Fitting an antibody to an acidic, aromatic surface

This site poses a problem of mixed chemistry. Its loops and strands are rich in aspartate and glutamate, while the neighbouring helices present aromatic rings and some positive charge. An antibody must cover the rings without stranding charged groups away from water or a partner. The target is the large polyvalent protein associated domain-containing protein from Bacillota, and the binder is an antibody Fv. Every structure and outcome here comes from computation, and none has been measured.

Target sequence: MLKMLIRMDEKKITEEKTYKLESVYRTLDNLFAKYGLVRMEDASGARVYRDSGNENDFAYFGIITNGLKRQTWFMDNALEWVFYESDDFLDDPNDFDEEDFLKHYREKMAMRA

Starting antibody: VH: EVQLQESGPSLVKPSQTLSLTCSVTGDSKDALFQSWIRKFPGNKLEYMGYISYDGEASYHPSLKSRISITRDTSKNQYYLQLNSVTTEDTATYYCARGMKKYWGQGTSVTVSS VL: DIVLTQSPATLSVTPGDSVSLSCRASQSIRSVVHWYQQKSHESPRLLIKYTDYDLSGIPSRFSGSGSGTDFTLSINSVETEDFGMYFCQQSYNGPRTFGGGTKLEIK

Numbering runs sequentially along each chain and follows no antibody scheme. Each variant is made from, and compared with, the working design, meaning the best so far.

1. Q: Does mutating heavy-chain phenylalanine 33 to arginine leave predicted binding unchanged? A: No, it drops sharply. The phenylalanine in CDR-H1 rests against target Glu55, and the variant cannot be placed reliably on the target. Arginine could in principle pair with that glutamate, so the result suggests that the ring's shape matters more here than an opposite charge.

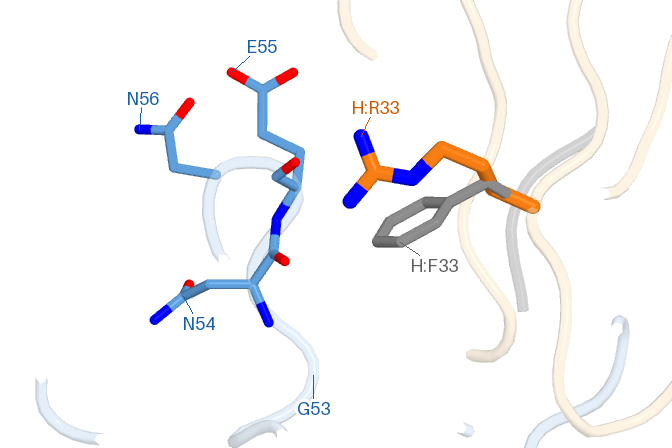
Heavy-chain phenylalanine 33 to arginine, overlaid on the earlier pose near target Asn54 and Glu55, with the old side chain gray, the new one orange and target residues blue. Throughout, dashed lines are the polar contacts of just the one model drawn; the description keeps to bonds found in a majority of the models.

2. Q: What's the verdict on heavy-chain tyrosine 53 to valine? A: Unfavourable, with much weaker predicted binding. This CDR-H2 tyrosine lies against Phe89 in a target loop. The variant has no dependable pose, perhaps because a short, branched valine cannot replace the contact between rings.

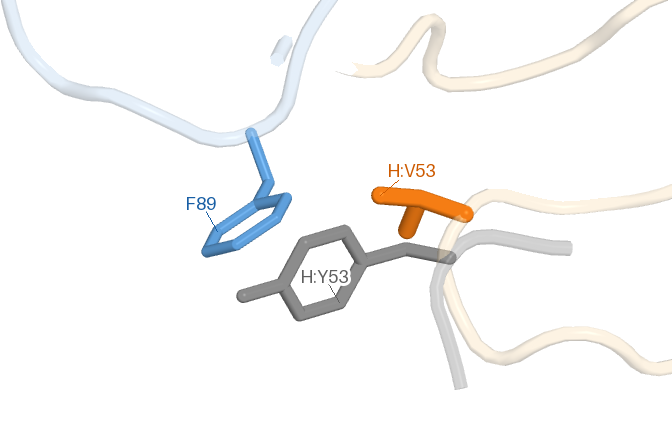
Heavy-chain tyrosine 53 to valine, beside target Phe89.

3. Q: How does a variant combining heavy-chain lysine 29 to phenylalanine and phenylalanine 33 to alanine with light-chain serine 31 to valine and lysine 49 to glutamate compare? A: Its predicted affinity falls far short. Originally, heavy-chain Lys29 forms salt bridges with target Asp92 and Asp95, and light-chain Lys49, a framework residue, with Glu85 and Glu99. Heavy-chain Phe33 meets target Glu55, and light-chain Ser31 meets Asn66. No trustworthy pose remains. Removing one positive charge and reversing another beside acids is a plausible cause, though no mutation is isolated.

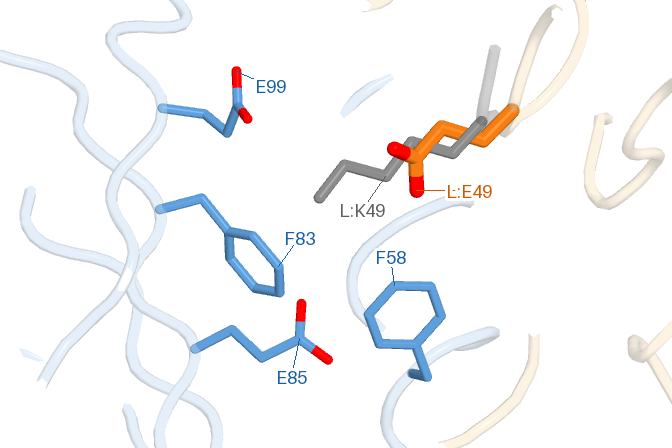
Light-chain lysine 49 to glutamate, with target Phe58, Phe83, Glu85 and Glu99.

4. Q: Is predicted binding unchanged by heavy-chain tyrosine 53 to methionine, glycine 98 to tyrosine and methionine 99 to glutamate, plus light-chain serine 31 to histidine? A: No, it goes down steeply. The original residues sit, in that order, against target Phe89, at the edge of Asp87, on Phe58 and against Asn66. The variant's position is uncertain. A glutamate facing the nonpolar Phe58 ring could be costly, but any of the mutations may contribute.

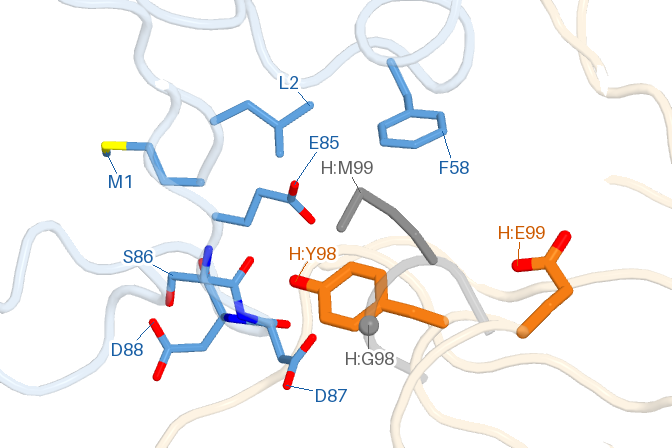
Heavy-chain glycine 98 to tyrosine and methionine 99 to glutamate, overlaid on the earlier pose near target Phe58, Glu85 and Asp87.

5. Q: What's the verdict on light-chain tyrosine 53 to aspartate? A: Strongly unfavourable for predicted binding. This CDR-L2 tyrosine nestles among target Glu99, Phe101, His104 and Tyr105. With aspartate, no convincing complex emerges. The mutation probably both removes a broad packing surface and brings negative charge close to Glu99.

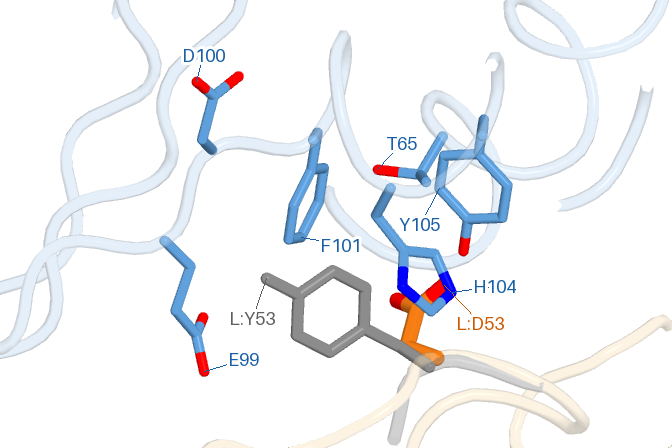
Light-chain tyrosine 53 to aspartate, overlaid on the earlier pose among target Glu99, Phe101, His104 and Tyr105.

6. Q: How does light-chain tyrosine 50 to asparagine compare with the working design? A: It falls well short in predicted affinity. The tyrosine, also in CDR-L2, hydrogen-bonds to the backbone of target Phe58 and lies against Phe58, Gly62 and Phe83. The variant finds no reliable placement. Asparagine can form hydrogen bonds, but probably lacks the reach and surface to fill the space over the helix at Gly62.

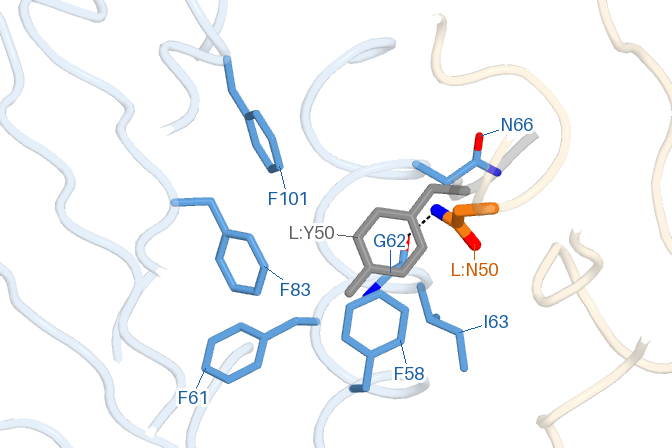
Light-chain tyrosine 50 to asparagine, with target Phe58, Gly62 and Phe83.

7. Q: Does light-chain arginine 30 to lysine leave predicted binding unchanged? A: Yes, essentially. In CDR-L1, the arginine hydrogen-bonds to target Tyr35 and leans on Ile63. Lysine keeps only the Ile63 contact, which suggests that the hydrogen bond adds little. The working design retains arginine.

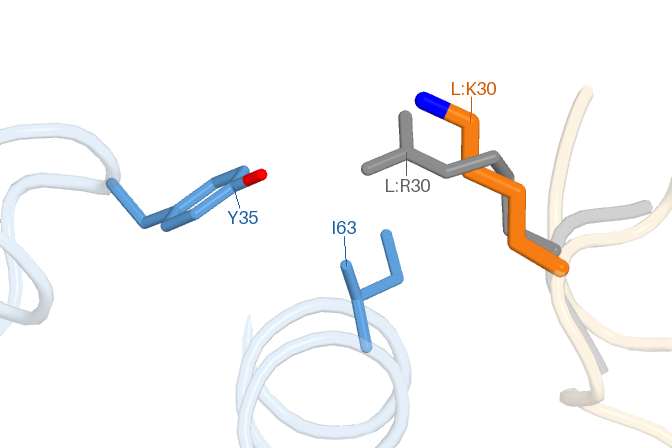
Light-chain arginine 30 to lysine, near target Tyr35 and Ile63.

8. Q: What's the verdict on heavy-chain alanine 31 and glycine 98 both to tyrosine, with light-chain serine 31 to leucine and histidine 34 to tyrosine? A: Unfavourable, with a large predicted loss. Heavy-chain Ala31 grazes target Asp87 and Asp88, and heavy-chain Gly98 grazes Asp87. Light-chain Ser31 and His34 touch target Asn66 and Phe58 respectively. Every replacement is larger, so crowding might explain why no clear pose is found, but the culprit is unknown.

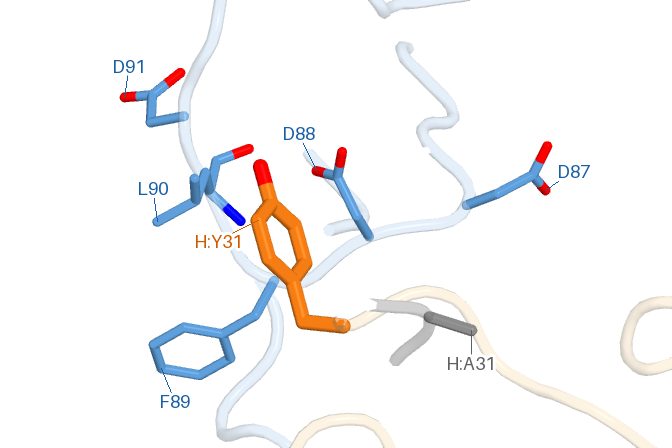
Heavy-chain alanine 31 to tyrosine, overlaid on the earlier pose beside target Asp87, Asp88 and Phe89.

9. Q: Where does light-chain aspartate 52 to asparagine stand against the working design? A: Far below it in predicted affinity. This CDR-L2 aspartate makes a salt bridge with target Lys69, a hydrogen bond with Tyr105 and a backbone hydrogen bond with His104. The variant cannot be positioned with confidence. Asparagine is nearly the same size but neutral, so the charge facing Lys69 appears important.

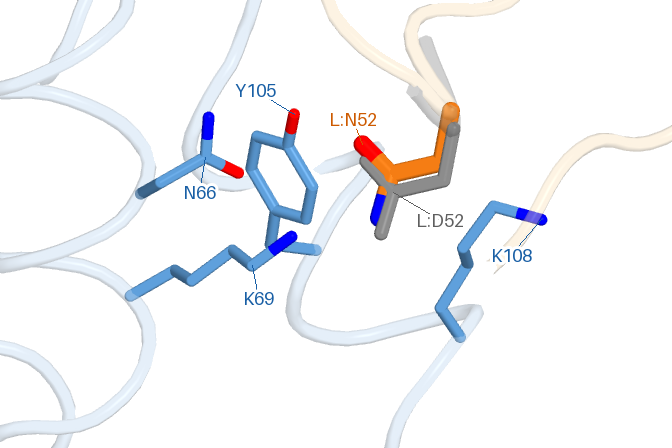
Light-chain aspartate 52 to asparagine, overlaid on the earlier pose near target Lys69, Tyr105 and Lys108.

10. Q: Do heavy-chain phenylalanine 33 to histidine and tyrosine 53 to valine leave predicted binding unchanged? A: No, it falls heavily. The original rings meet target Glu55 and Phe89, and the variant's pose is unresolved. The valine alone already gives a large predicted loss, so this says little about histidine.

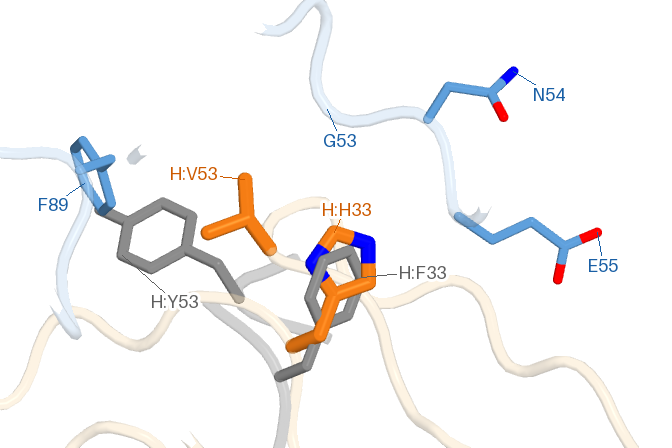
Heavy-chain phenylalanine 33 to histidine and tyrosine 53 to valine, with target Glu55 and Phe89.

11. Q: What's the verdict on heavy-chain methionine 99 to histidine with light-chain tyrosine 92 to leucine? A: Favourable: predicted binding improves greatly. In CDR-H3, histidine keeps methionine's contact with target Phe58 and also reaches Leu2. In CDR-L3, leucine touches target Ile63 as tyrosine does. Elsewhere, heavy-chain Arg97 gains a salt bridge with target Asp87, and light-chain Arg30 and Ser31 gain backbone hydrogen bonds with Asn66. A ring against Phe58 and a compact hydrocarbon against Ile63 may let the antibody sit better, though the credit cannot be divided. Both mutations enter the working design.

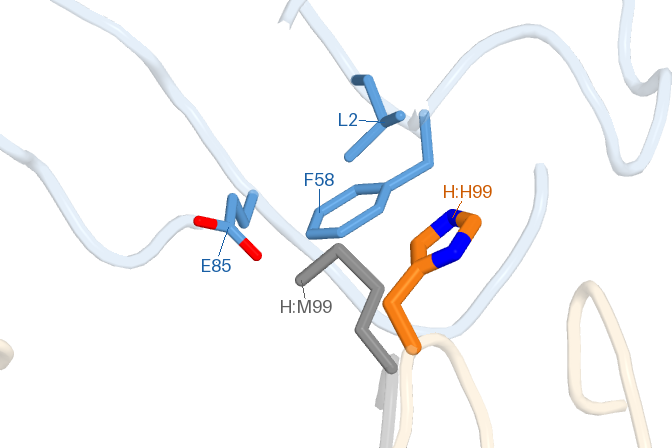
Heavy-chain methionine 99 to histidine, with target Leu2, Phe58 and Glu85.

12. Q: How does a variant with light-chain tyrosine 50 to tryptophan, aspartate 52 to glutamate, leucine 55 to asparagine and serine 91 to histidine compare? A: It falls short in predicted affinity. Light-chain Trp50 keeps the tyrosine's contacts and adds target Phe83 and Asn66. Light-chain His91 presses on target Phe58 and Ala59, which serine only skims, while position 55 still just brushes Glu99. Light-chain Glu52 keeps the bridge to target Lys69 but loses His104 and Tyr105, and light-chain Lys49 loses its bridge to Glu85. These losses may outweigh the added packing, and the variant is set aside.

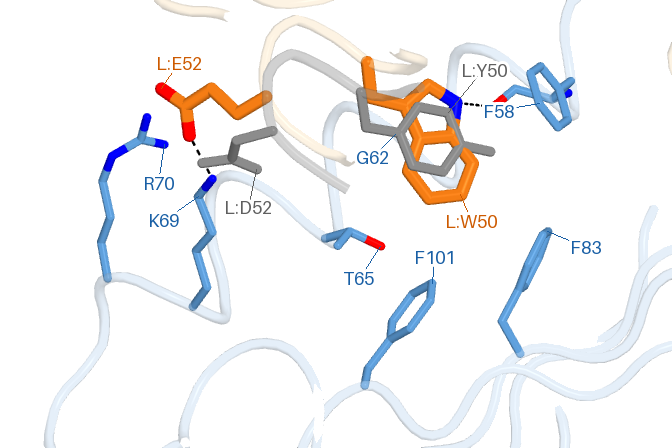
Light-chain tyrosine 50 to tryptophan and aspartate 52 to glutamate, with target Phe58, Gly62, Lys69 and Phe83.

13. Q: Does light-chain tyrosine 50 to valine leave predicted binding unchanged? A: No, it drops a long way. The tyrosine now lies against target Phe58, Phe61, Gly62, Thr65 and Phe101, still bonded to the Phe58 backbone. Valine yields no credible pose. As small polar and small nonpolar replacements both fare badly, size and reach seem to matter.

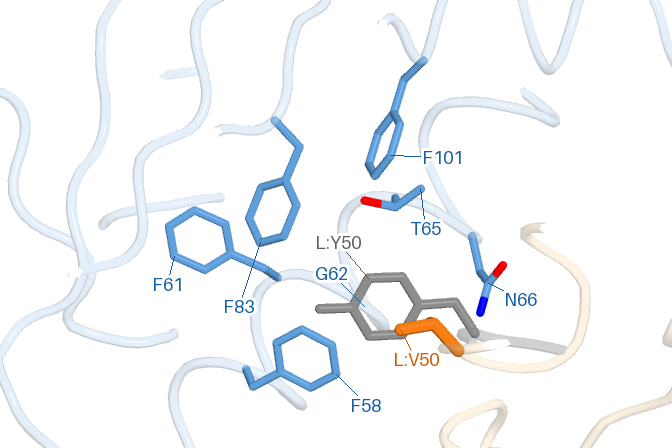
Light-chain tyrosine 50 to valine, among target Phe58, Phe61, Gly62, Thr65 and Phe101.

14. Q: What's the verdict on light-chain tyrosine 50 to histidine with aspartate 54 to glutamine? A: Unfavourable, with far weaker predicted binding. Histidine retains target Phe58, including the backbone bond, and Gly62, but loses Phe61, Thr65 and Phe101. Glutamine only skirts target His104 and Lys108, whereas aspartate rests on His104. The bridge from heavy-chain Arg97 to target Asp87 and the hydrogen bonds from light-chain Arg30 also disappear, and heavy-chain Asp27 comes near the like-charged target Asp88. The smaller ring may underfill its site, although the glutamine could share the blame.

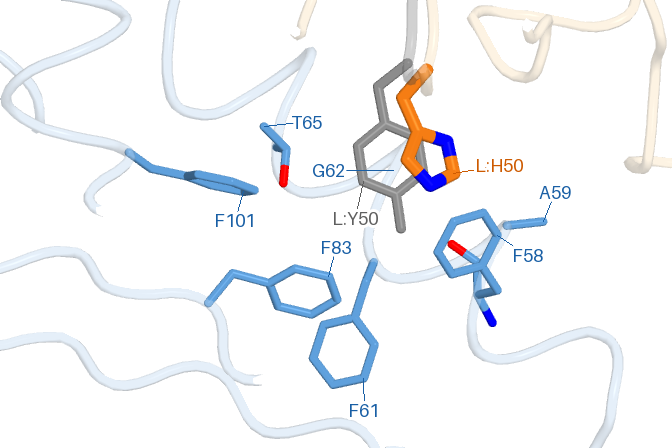
Light-chain tyrosine 50 to histidine, with target Phe58, Phe61, Gly62 and Phe101.

15. Q: How does heavy-chain glycine 98 to arginine compare with the working design? A: It outperforms it in predicted affinity. Glycine in CDR-H3 hardly reaches target Asp87. Arginine forms salt bridges with target Asp87 and Asp97, hydrogen-bonds to the Glu85 backbone and lies along Glu85 and Ser86. A long, positive side chain seems well matched to this cluster of acids. The mutation is carried forward.

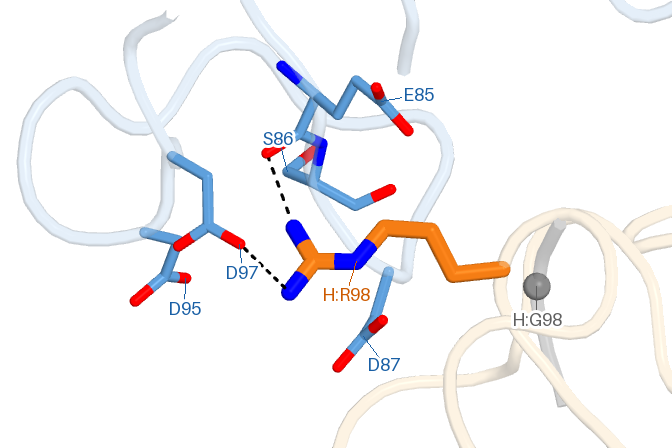
Heavy-chain glycine 98 to arginine, with target Glu85, Ser86, Asp87 and Asp97.

16. Q: Do light-chain lysine 49 to arginine and tyrosine 53 to tryptophan leave predicted binding unchanged? A: No, it declines sharply. The lysine touches target Phe58 and bridges Glu85 and Glu99, while the tyrosine fits among Glu99, Phe101, His104 and Tyr105. The variant has no secure placement. Charge and aromatic character are preserved, so one or both replacements may be too bulky.

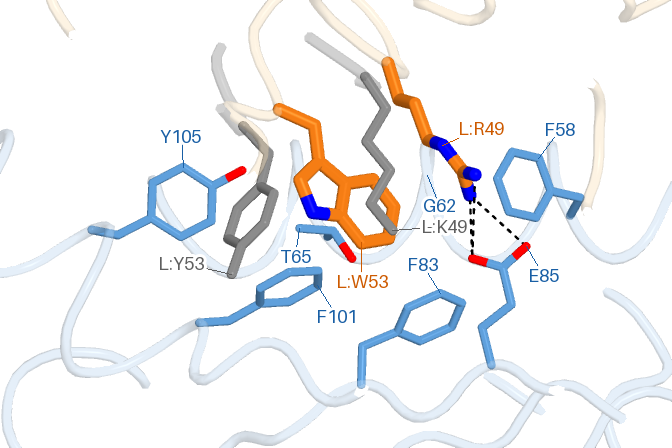
Light-chain lysine 49 to arginine and tyrosine 53 to tryptophan, near target Phe58, Glu85, Phe101 and Tyr105.

17. Q: What's the verdict on heavy-chain tyrosine 50 to leucine and lysine 101 to asparagine, with light-chain arginine 30 to isoleucine and serine 31 to alanine? A: Neutral, with predicted binding about the same. Heavy-chain Leu50 still touches target Glu55. Heavy-chain Asn101 gives up the salt bridge to target Asp97, but neighbouring Lys100 gains one. Light-chain Ile30 and Ala31 lose the hydrogen bonds to target Tyr35 and Asn66, yet both lie against Asn66, and the isoleucine keeps Ile63. These positions appear tolerant, though gains could be masking losses. The variant is not adopted.

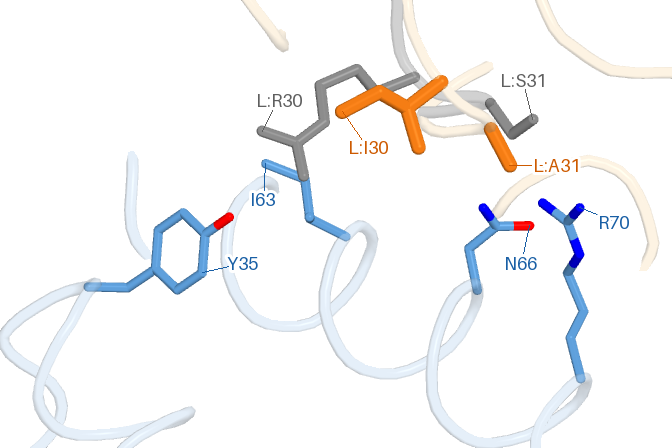
Light-chain arginine 30 to isoleucine and serine 31 to alanine, with target Tyr35, Ile63 and Asn66.

18. Q: How does a variant with heavy-chain leucine 32 to glutamate and serine 58 to arginine, plus light-chain serine 91 to glycine and glycine 94 to histidine, compare? A: It comes out ahead in predicted affinity. In CDR-H1, glutamate preserves leucine's backbone bond with target Asp87 and its contacts with Asp88 and Phe89. It adds a hydrogen bond to the target Met1 backbone, but approaches the like-charged Asp51. Heavy-chain position 58 and light-chain position 94 make no lasting contact before or after, and light-chain position 91 still only grazes target Ala59. Some contacts are lost, including the bridge from heavy-chain Lys100 to target Glu55, so the contacts do not clearly explain the gain. All four mutations are kept.

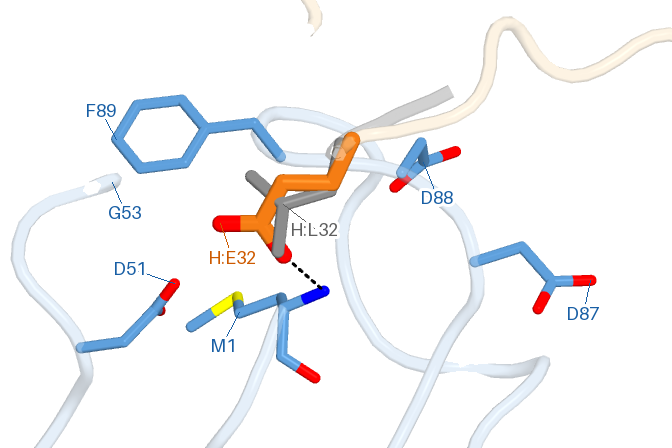
Heavy-chain leucine 32 to glutamate, with target Met1, Asp51, Asp87, Asp88 and Phe89.

The best design overall is variant 18, which also carries the mutations of variants 11 and 15. It is predicted to bind far better than the starting antibody, and its interface is modelled with confidence.

Final antibody: VH: EVQLQESGPSLVKPSQTLSLTCSVTGDSKDAEFQSWIRKFPGNKLEYMGYISYDGEARYHPSLKSRISITRDTSKNQYYLQLNSVTTEDTATYYCARRHKKYWGQGTSVTVSS VL: DIVLTQSPATLSVTPGDSVSLSCRASQSIRSVVHWYQQKSHESPRLLIKYTDYDLSGIPSRFSGSGSGTDFTLSINSVETEDFGMYFCQQGLNHPRTFGGGTKLEIK

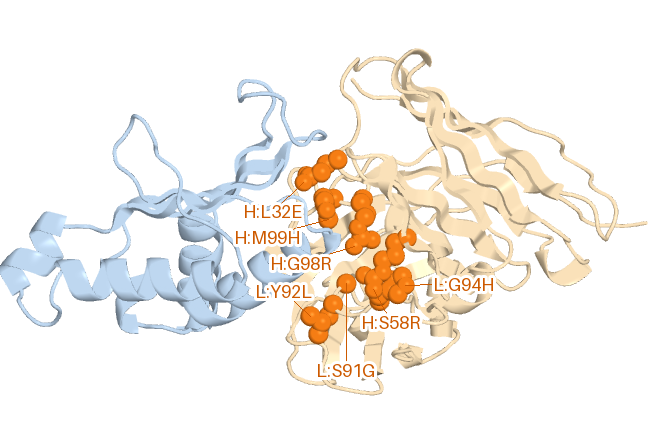
The whole final complex, with the target pale blue, the antibody pale orange and side chains that differ from the start as orange spheres.

What does this target want from a binder? The predictions favour keeping the core of CDR-L2: light-chain Tyr50 over target Phe58 and Gly62, light-chain Tyr53 against Phe101, His104 and Tyr105, and light-chain Asp52 facing Lys69. They also favour aromatic rings at heavy-chain positions 33 and 53, against target Glu55 and Phe89.

Near the target's acids, the predictions generally favour positive charge. Heavy-chain Arg98 is the clearest case, although its partner in the final model is target Glu55 rather than Asp87 and Asp97. Heavy-chain Lys29 and light-chain Lys49 keep salt bridges, but are never tested alone. Heavy-chain His99 with light-chain Leu92 is favoured as a pair, and the mutations of variant 18 only as a group. Light-chain position 30 accepts different side chains.

The predictions argue against shrinking the key tyrosines, neutralising light-chain Asp52 or swapping heavy-chain Phe33 for arginine. They also caution against adding bulk at light-chain positions 49 and 53 together, where keeping the right class of side chain does not appear to be enough.